Tuning a helical minibinder against a DUF6998 protein

The target, a DUF6998 domain-containing protein from Alphaproteobacteria: MALKLSSKTNSQLLALIADCQNELRSRDVIQSANIVGDLAETYVCSALGLKRQGKSAKGVDAVGPDGTRYEIKGRRLTPWNKSRQLSALRGLDQKPFDVLAGVLFDERFQVQRAALIPYQVVRKRAGPMPRVNAHRFLLKDIVWDMPGVIDITDNVRKAEQAL

The starting design, an 85-residue minibinder: GRSERRRRFRRIRRRLARFFAERGVDREVLEAEVRQAEALFDALDAAGADEDTLRSILILLNINFAQLLRRVEARRRRSRSRRRR

A model of the two together, with the target as the first chain:
Amino acid sequence: MALKLSSKTNSQLLALIADCQNELRSRDVIQSANIVGDLAETYVCSALGLKRQGKSAKGVDAVGPDGTRYEIKGRRLTPWNKSRQLSALRGLDQKPFDVLAGVLFDERFQVQRAALIPYQVVRKRAGPMPRVNAHRFLLKDIVWDMPGVIDITDNVRKAEQAL
Amino acid sequence: GRSERRRRFRRIRRRLARFFAERGVDREVLEAEVRQAEALFDALDAAGADEDTLRSILILLNINFAQLLRRVEARRRRSRSRRRR
Repeated sequence: MALKLSSKTNSQLLALIADCQNELRSRDVIQSANIVGDLAETYVCSALGLKRQGKSAKGVDAVGPDGTRYEIKGRRLTPWNKSRQLSALRGLDQKPFDVLAGVLFDERFQVQRAALIPYQVVRKRAGPMPRVNAHRFLLKDIVWDMPGVIDITDNVRKAEQAL
Repeated sequence: GRSERRRRFRRIRRRLARFFAERGVDREVLEAEVRQAEALFDALDAAGADEDTLRSILILLNINFAQLLRRVEARRRRSRSRRRR
């Protein structure tokens, strides 16, 4: 459906944004203002049969039927921001998860790549962020070549298509 | 020890298979996949693989089982559609 956006006022455009977000929320595709993070959680949980942990819950984002603890991070790549940095990893030294699921999206929110990254790979590659007492992890393409990393791009895309 | 680790991972693989069987995936298919995963686990464990490597076997099994379940759910949707007449 083609919308003539140039004919809209700023207020009308903001109302469309709100309406689209409300519709996605009503479908339980997103749950917060963090669209990218919510999409990553929705798709990964659907792809692997994970049980999503509540937003008020402490700990990881999801747990698998086998008890594996998943931290799930999404990153949208755009022409004006091509950073591969995922959101800060707090308490990394305390092994807060067994696996990091990382999902890269294109500018239009389509899944580009996805990986399951063992904690040891994350811990070894993560750099400190002292000012916020956390670690940063850069989800670069070479990560997919590392031992123990599982490519789940096709699995996540199938979950995306089934919505 | 390795004996305890092997028993624990076997219990987890059986729990995983039970979870998907309860949701409609064919038990014989699940059991065959568990046996194959067990062979791979034994080989990697004997080669000195660490626990995170051995855990990846469970994750790959989970991925496979989730795909099988998706197929079952798709068949159920098609069957319900046909019965509406």

The binder meets its site with two helices. From helix 1, I12, R15, L16, F19 and F20 gather around the target loop bearing P65 and D66. Helix 3 runs from the target's charged K95 and D98, across strand residue I150, to S46 and L48 on a target helix. All structures and binding changes here are computed predictions, not measurements.

1. Q: Does the R15K design gain or lose affinity for the target?
A: Neither; predicted affinity is about the same. On helix 1, R15 hydrogen bonds to the backbone of target D66, whereas lysine only grazes target P65. That bond appears dispensable, at least while the positive charge remains. The starting sequence stays as our working design.

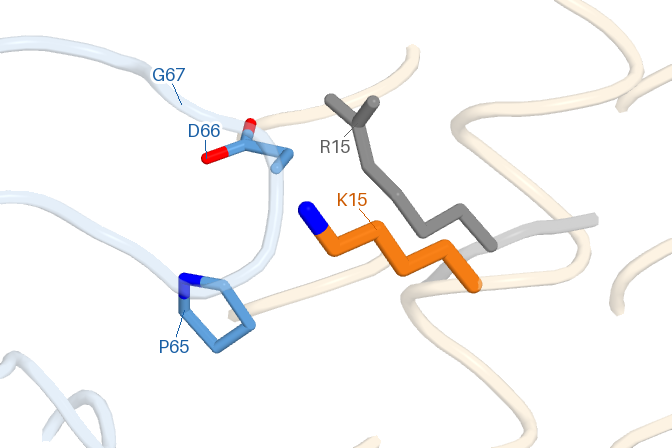
R15K beside target P65, D66 and G67, with the old side chain gray, the new one orange and target residues blue. Each close-up shows one of several predicted models, with close polar atoms joined by dashes; the description keeps to bonds found in a majority of the models.

2. Q: Is binding lost with R15A/A66G?
A: Yes, predicted binding declines sharply, and the binder can no longer be placed reliably. Alanine cannot make R15's bond to target D66, and glycine removes the methyl group that A66, on helix 3, rests against target L48. Glycine may also loosen the helix, but we cannot divide the blame between these mutations.

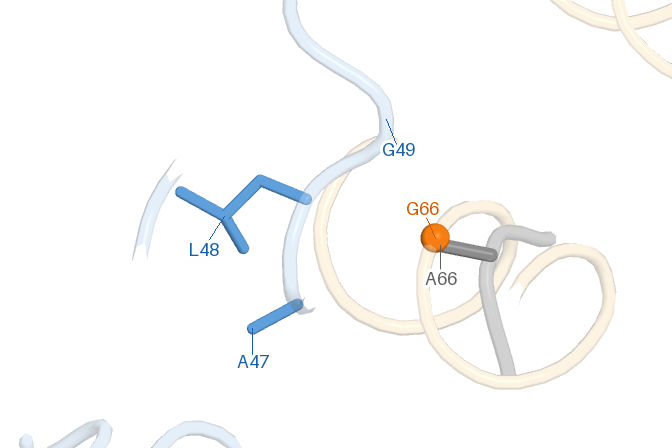
A66G with target A47, L48 and G49.

3. Q: Relative to the working design, would R55Q be expected to raise or lower binding?
A: Lower it, most likely, and by a lot. R55 on helix 3 lies against target D98; with glutamine, no dependable binding arrangement emerges. This mutation stands alone, so the position matters, probably because a long, positive side chain suits the acidic neighbour.

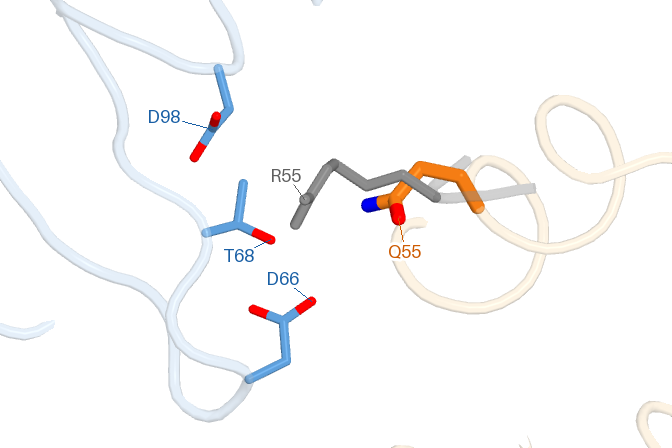
R55Q with target D66, T68 and D98.

4. Q: Would you expect L16K/R55W to destabilise the complex?
A: Yes, the modelled complex is greatly destabilised, and its geometry is uncertain. Lysine puts a charge where L16 of helix 1 covers the nonpolar ring of target P65, and tryptophan removes the positive charge beside target D98. Losing R55 could be enough, given design 3, though L16K may contribute.

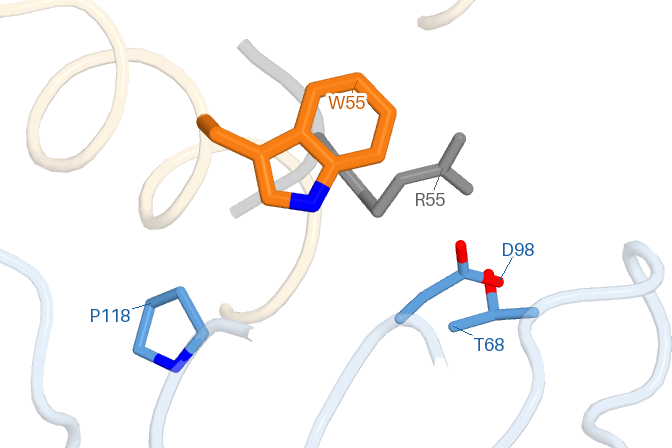
R55W with target T68, D98 and P118.

5. Q: What verdict would you give L58F/A66G for binding the target?
A: Strongly unfavourable; predicted binding falls far, leaving no trustworthy contacts to inspect. L58 on helix 3 only brushes target D66, and a bulkier ring may fit poorly there. A66G again strips away the side chain touching target L48. Its recurrence makes it a suspect, without isolating it.

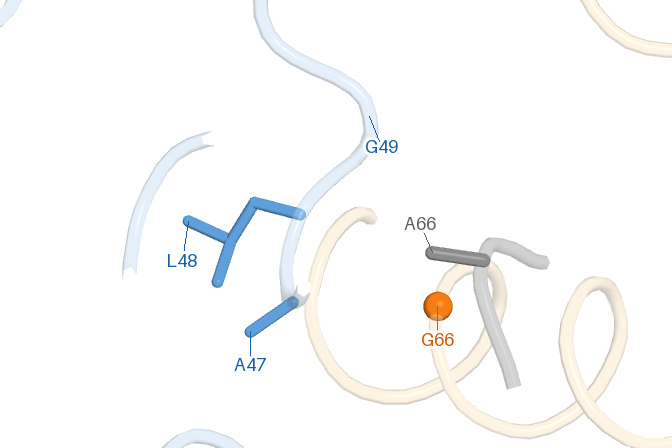
A66G laid onto the earlier design's pose, with target A47, L48 and G49.

6. Q: Does F19W/I63H make this a weaker binder?
A: Yes, it is predicted to be far weaker, with no settled position on the target. F19 on helix 1 normally touches target P65, and I63 on helix 3 touches target L48. Tryptophan might crowd the loop, or polar histidine might suit the greasy patch badly. We keep the starting design.

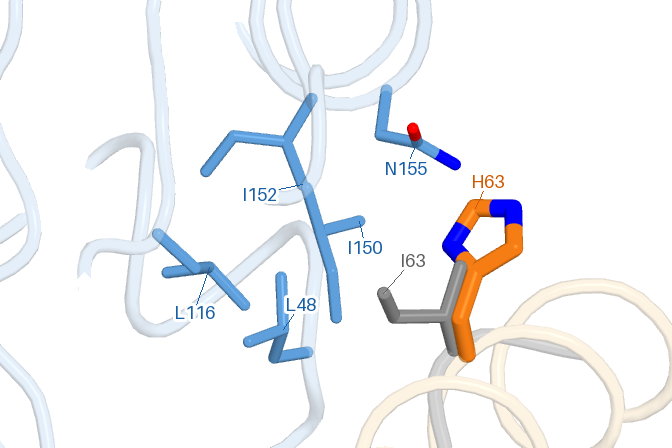
I63H laid onto the earlier design's pose, with target L48, L116, I150, I152 and N155.

7. Q: Tell me, does I12Y/A66W gain or lose affinity?
A: It gains predicted affinity. Where I12 touches target D66, Y12 also covers P65, and W66 extends alanine's contact with target L48 to G49. Broad aromatic rings plausibly cover these surfaces better, though neither earns the credit alone. Elsewhere, binder R8 and L58 settle against target D66 and R55 against target T68, while R15 loses its hydrogen bond and F19 and F20 leave target P65. Both mutations enter the working design.

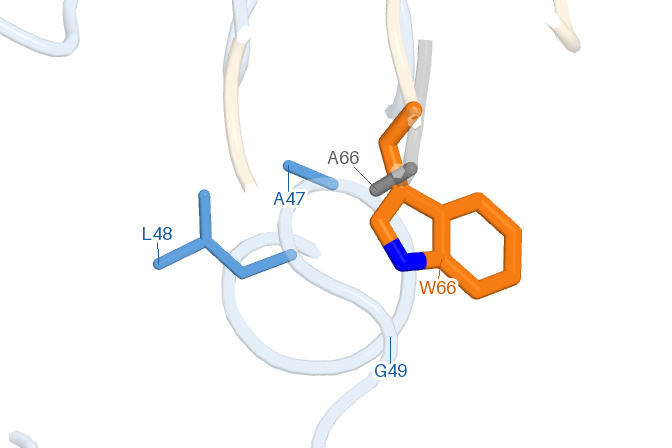
A66W with target A47, L48 and G49.

8. Q: Is binding lost with L60Q/I63V?
A: No, a gain is predicted. On helix 3, Q60 keeps leucine's contact with target I150. Where I63 leans on target L48, the smaller V63 meets target I152, and its backbone hydrogen bonds to target N155. Binder D52 forms a salt bridge with target K95 while nearing the like-charged D98, and W66 adds target A47. Binder R8, D52 and R70 give up packing on target D66, P118 and A47, respectively. The helix may be seating itself better, and we carry both mutations forward.

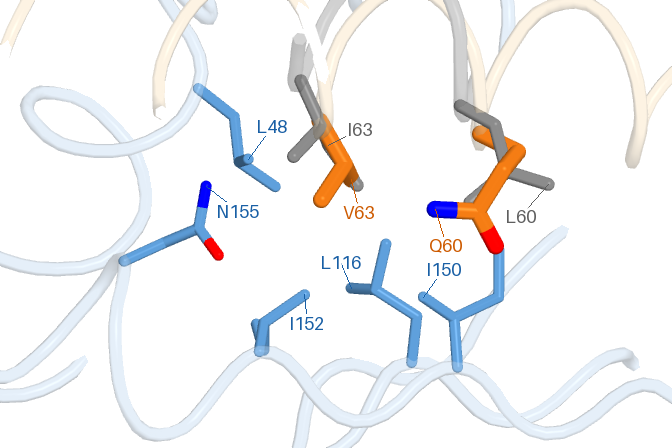
L60Q/I63V with target L48, L116, I150, I152 and N155.

9. Q: Would you expect S56L to raise or lower binding relative to the working design?
A: Raise it, according to the prediction. The small, polar S56 on helix 3 hardly reaches target I150, whereas leucine nestles against target loop residues P118 and G148, probably filling unused space with nonpolar surface. Binder R70 also gains a hydrogen bond to target S46. S56L joins the working design.

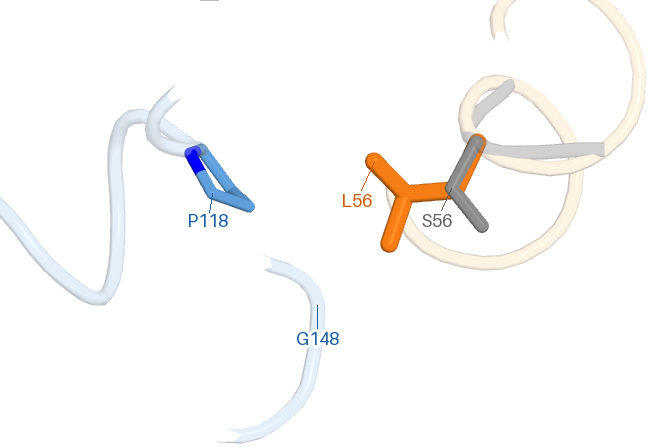
S56L with target P118 and G148.

10. Q: Would you expect R15A/D52F to destabilise the complex?
A: Yes, the computed destabilisation is large. R15 by now only skims target P65, and alanine makes no lasting contact. On helix 3, F52 trades the salt bridge to target K95 for packing against D98, V99 and P118. Binder R55 gains a hydrogen bond to target T68 but loses its salt bridge to D98. The new packing seems a poor exchange for these charge pairs, although R15A may share the cost.

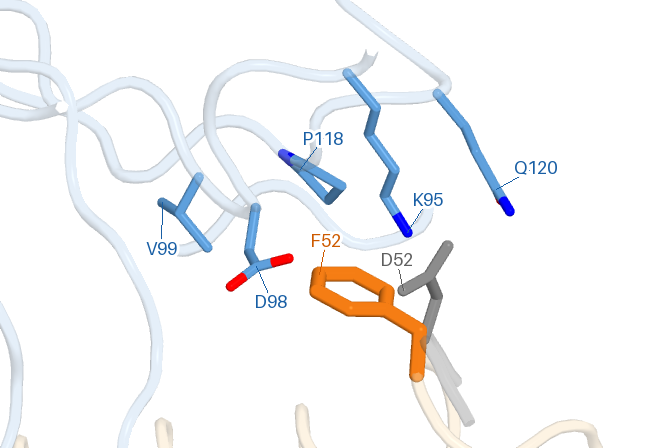
D52F with target K95, D98, V99, P118 and Q120.

11. Q: What is your verdict on D52F/Q67P?
A: Very unfavourable; predicted binding drops steeply. F52 makes the same trade as before, and binder R55 stops packing against target D98. Further along helix 3, Q67 both touches and hydrogen bonds to target N155, which proline scarcely reaches. Both ends of this helix's contact surface are disturbed, so either mutation could contribute.

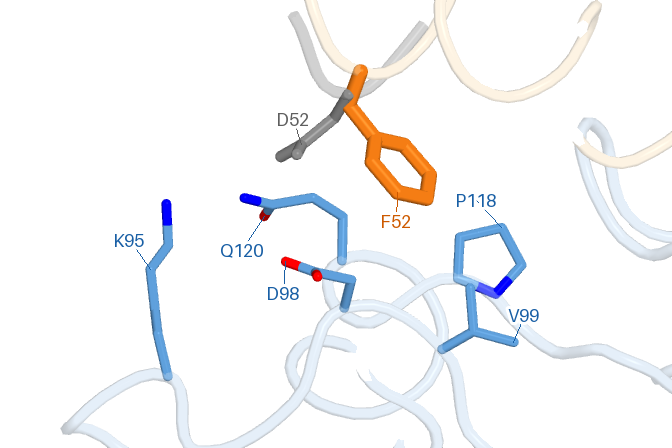
D52F among target K95, D98, V99, P118 and Q120.

12. Q: Does Q67P alone make a weaker binder?
A: Yes, it is predicted to be weaker. The hydrogen bond to target N155 disappears, and binder L58, I59 and W66 lose contact with target D66, T68 and A47, respectively. Proline lacks a backbone NH and may distort the helix, which would explain these distant losses. The decline is smaller than in design 11, suggesting that D52F does harm of its own.

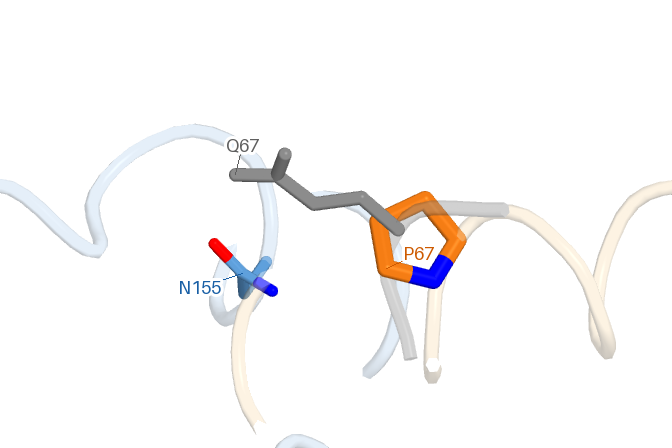
Q67P with target N155.

13. Q: Does R15A/R71D gain or lose affinity?
A: It loses predicted affinity. R71 on helix 3 has no regular partner, and aspartate there forms a salt bridge with target K158. However, binder Q67 stops packing against target N155, and A15 gives up arginine's light touch on target P65. The contacts do not clearly explain the loss, but a new salt bridge evidently guarantees nothing.

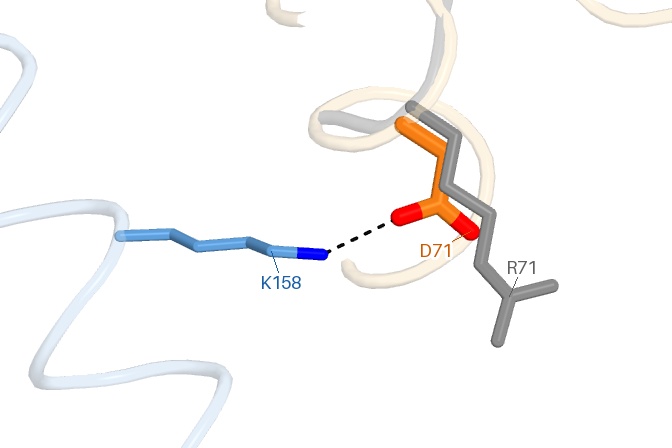
R71D with target K158.

14. Q: Is binding lost with F19S?
A: No, it is predicted to be roughly preserved. F19 no longer makes a consistent target contact in the working design, and neither does serine, which presumably explains why removing the ring matters so little. With no advantage to collect, we keep F19.

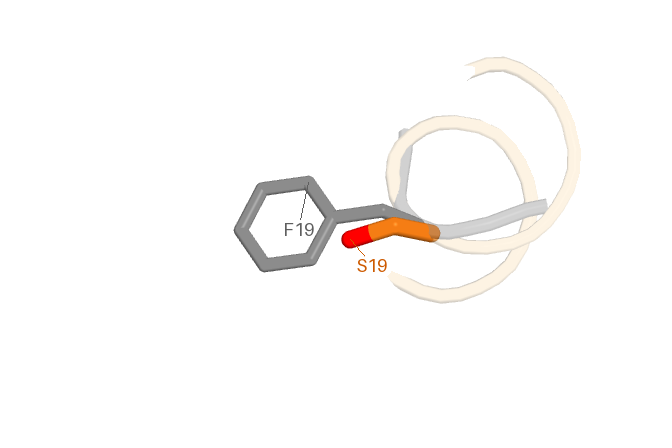
F19S, with no target residue near enough to draw.

15. Q: Should N62D/Q67M raise or lower binding relative to the working design?
A: It is expected to lower it greatly, and no reliable placement is found. On helix 3, N62 hydrogen bonds to the backbone of target L48, and Q67 to target N155. Aspartate cannot donate a hydrogen bond as asparagine does, and methionine lacks glutamine's amide. Losing these polar anchors is a plausible cause, though their separate shares are unknown.

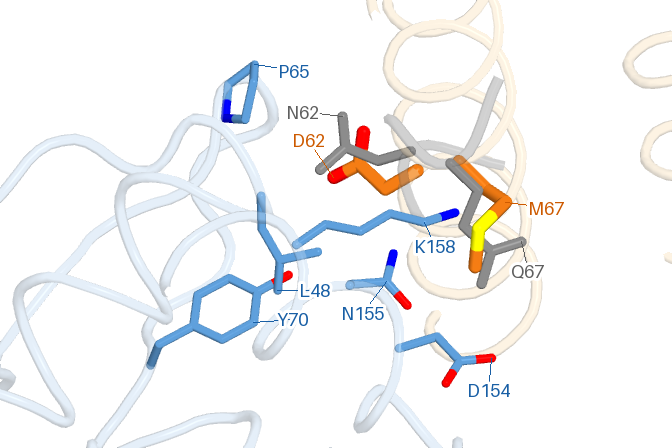
N62D/Q67M with target L48, P65, Y70, D154, N155 and K158.

The best overall is design 9, which carries I12Y/S56L/L60Q/I63V/A66W. It is predicted to bind far better than the start, through a confidently modelled interface.

Its sequence: GRSERRRRFRRYRRRLARFFAERGVDREVLEAEVRQAEALFDALDAAGADEDTLRLILIQLNVNFWQLLRRVEARRRRSRSRRRR

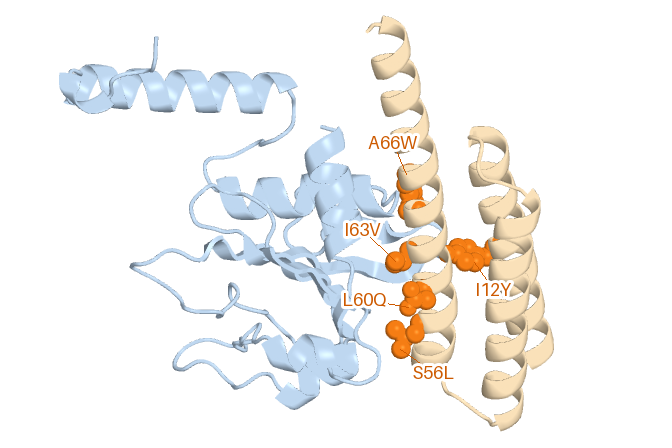
The final complex, with the target pale blue, the binder pale orange and side chains that differ from the start as orange spheres.

So what does this target want? The predictions favour an intact helix 3 with a largely nonpolar middle and polar anchors at either end. In the middle, binder L56 covers target P118 and G148; I59, Q60 and V63 meet target I150; and the large ring of W66 lies over target A47, L48 and G49. At one end, acidic D52 and basic R55 complement target K95 and D98. At the other, the amides N62 and Q67, together with R70, hydrogen bond to target L48, N155 and S46, respectively. Helix 1 adds aromatic Y12 and aliphatic L16 against target P65, while lysine at 15 and serine at 19 are tolerated where tried.

Single mutations give the firmest support to R55, L56 and Q67; the other preferences rest on paired mutations or contacts alone. The predictions argue against removing the charges at 52 and 55, putting glycine or proline into the binding stretch of helix 3, and giving up established hydrogen bonds.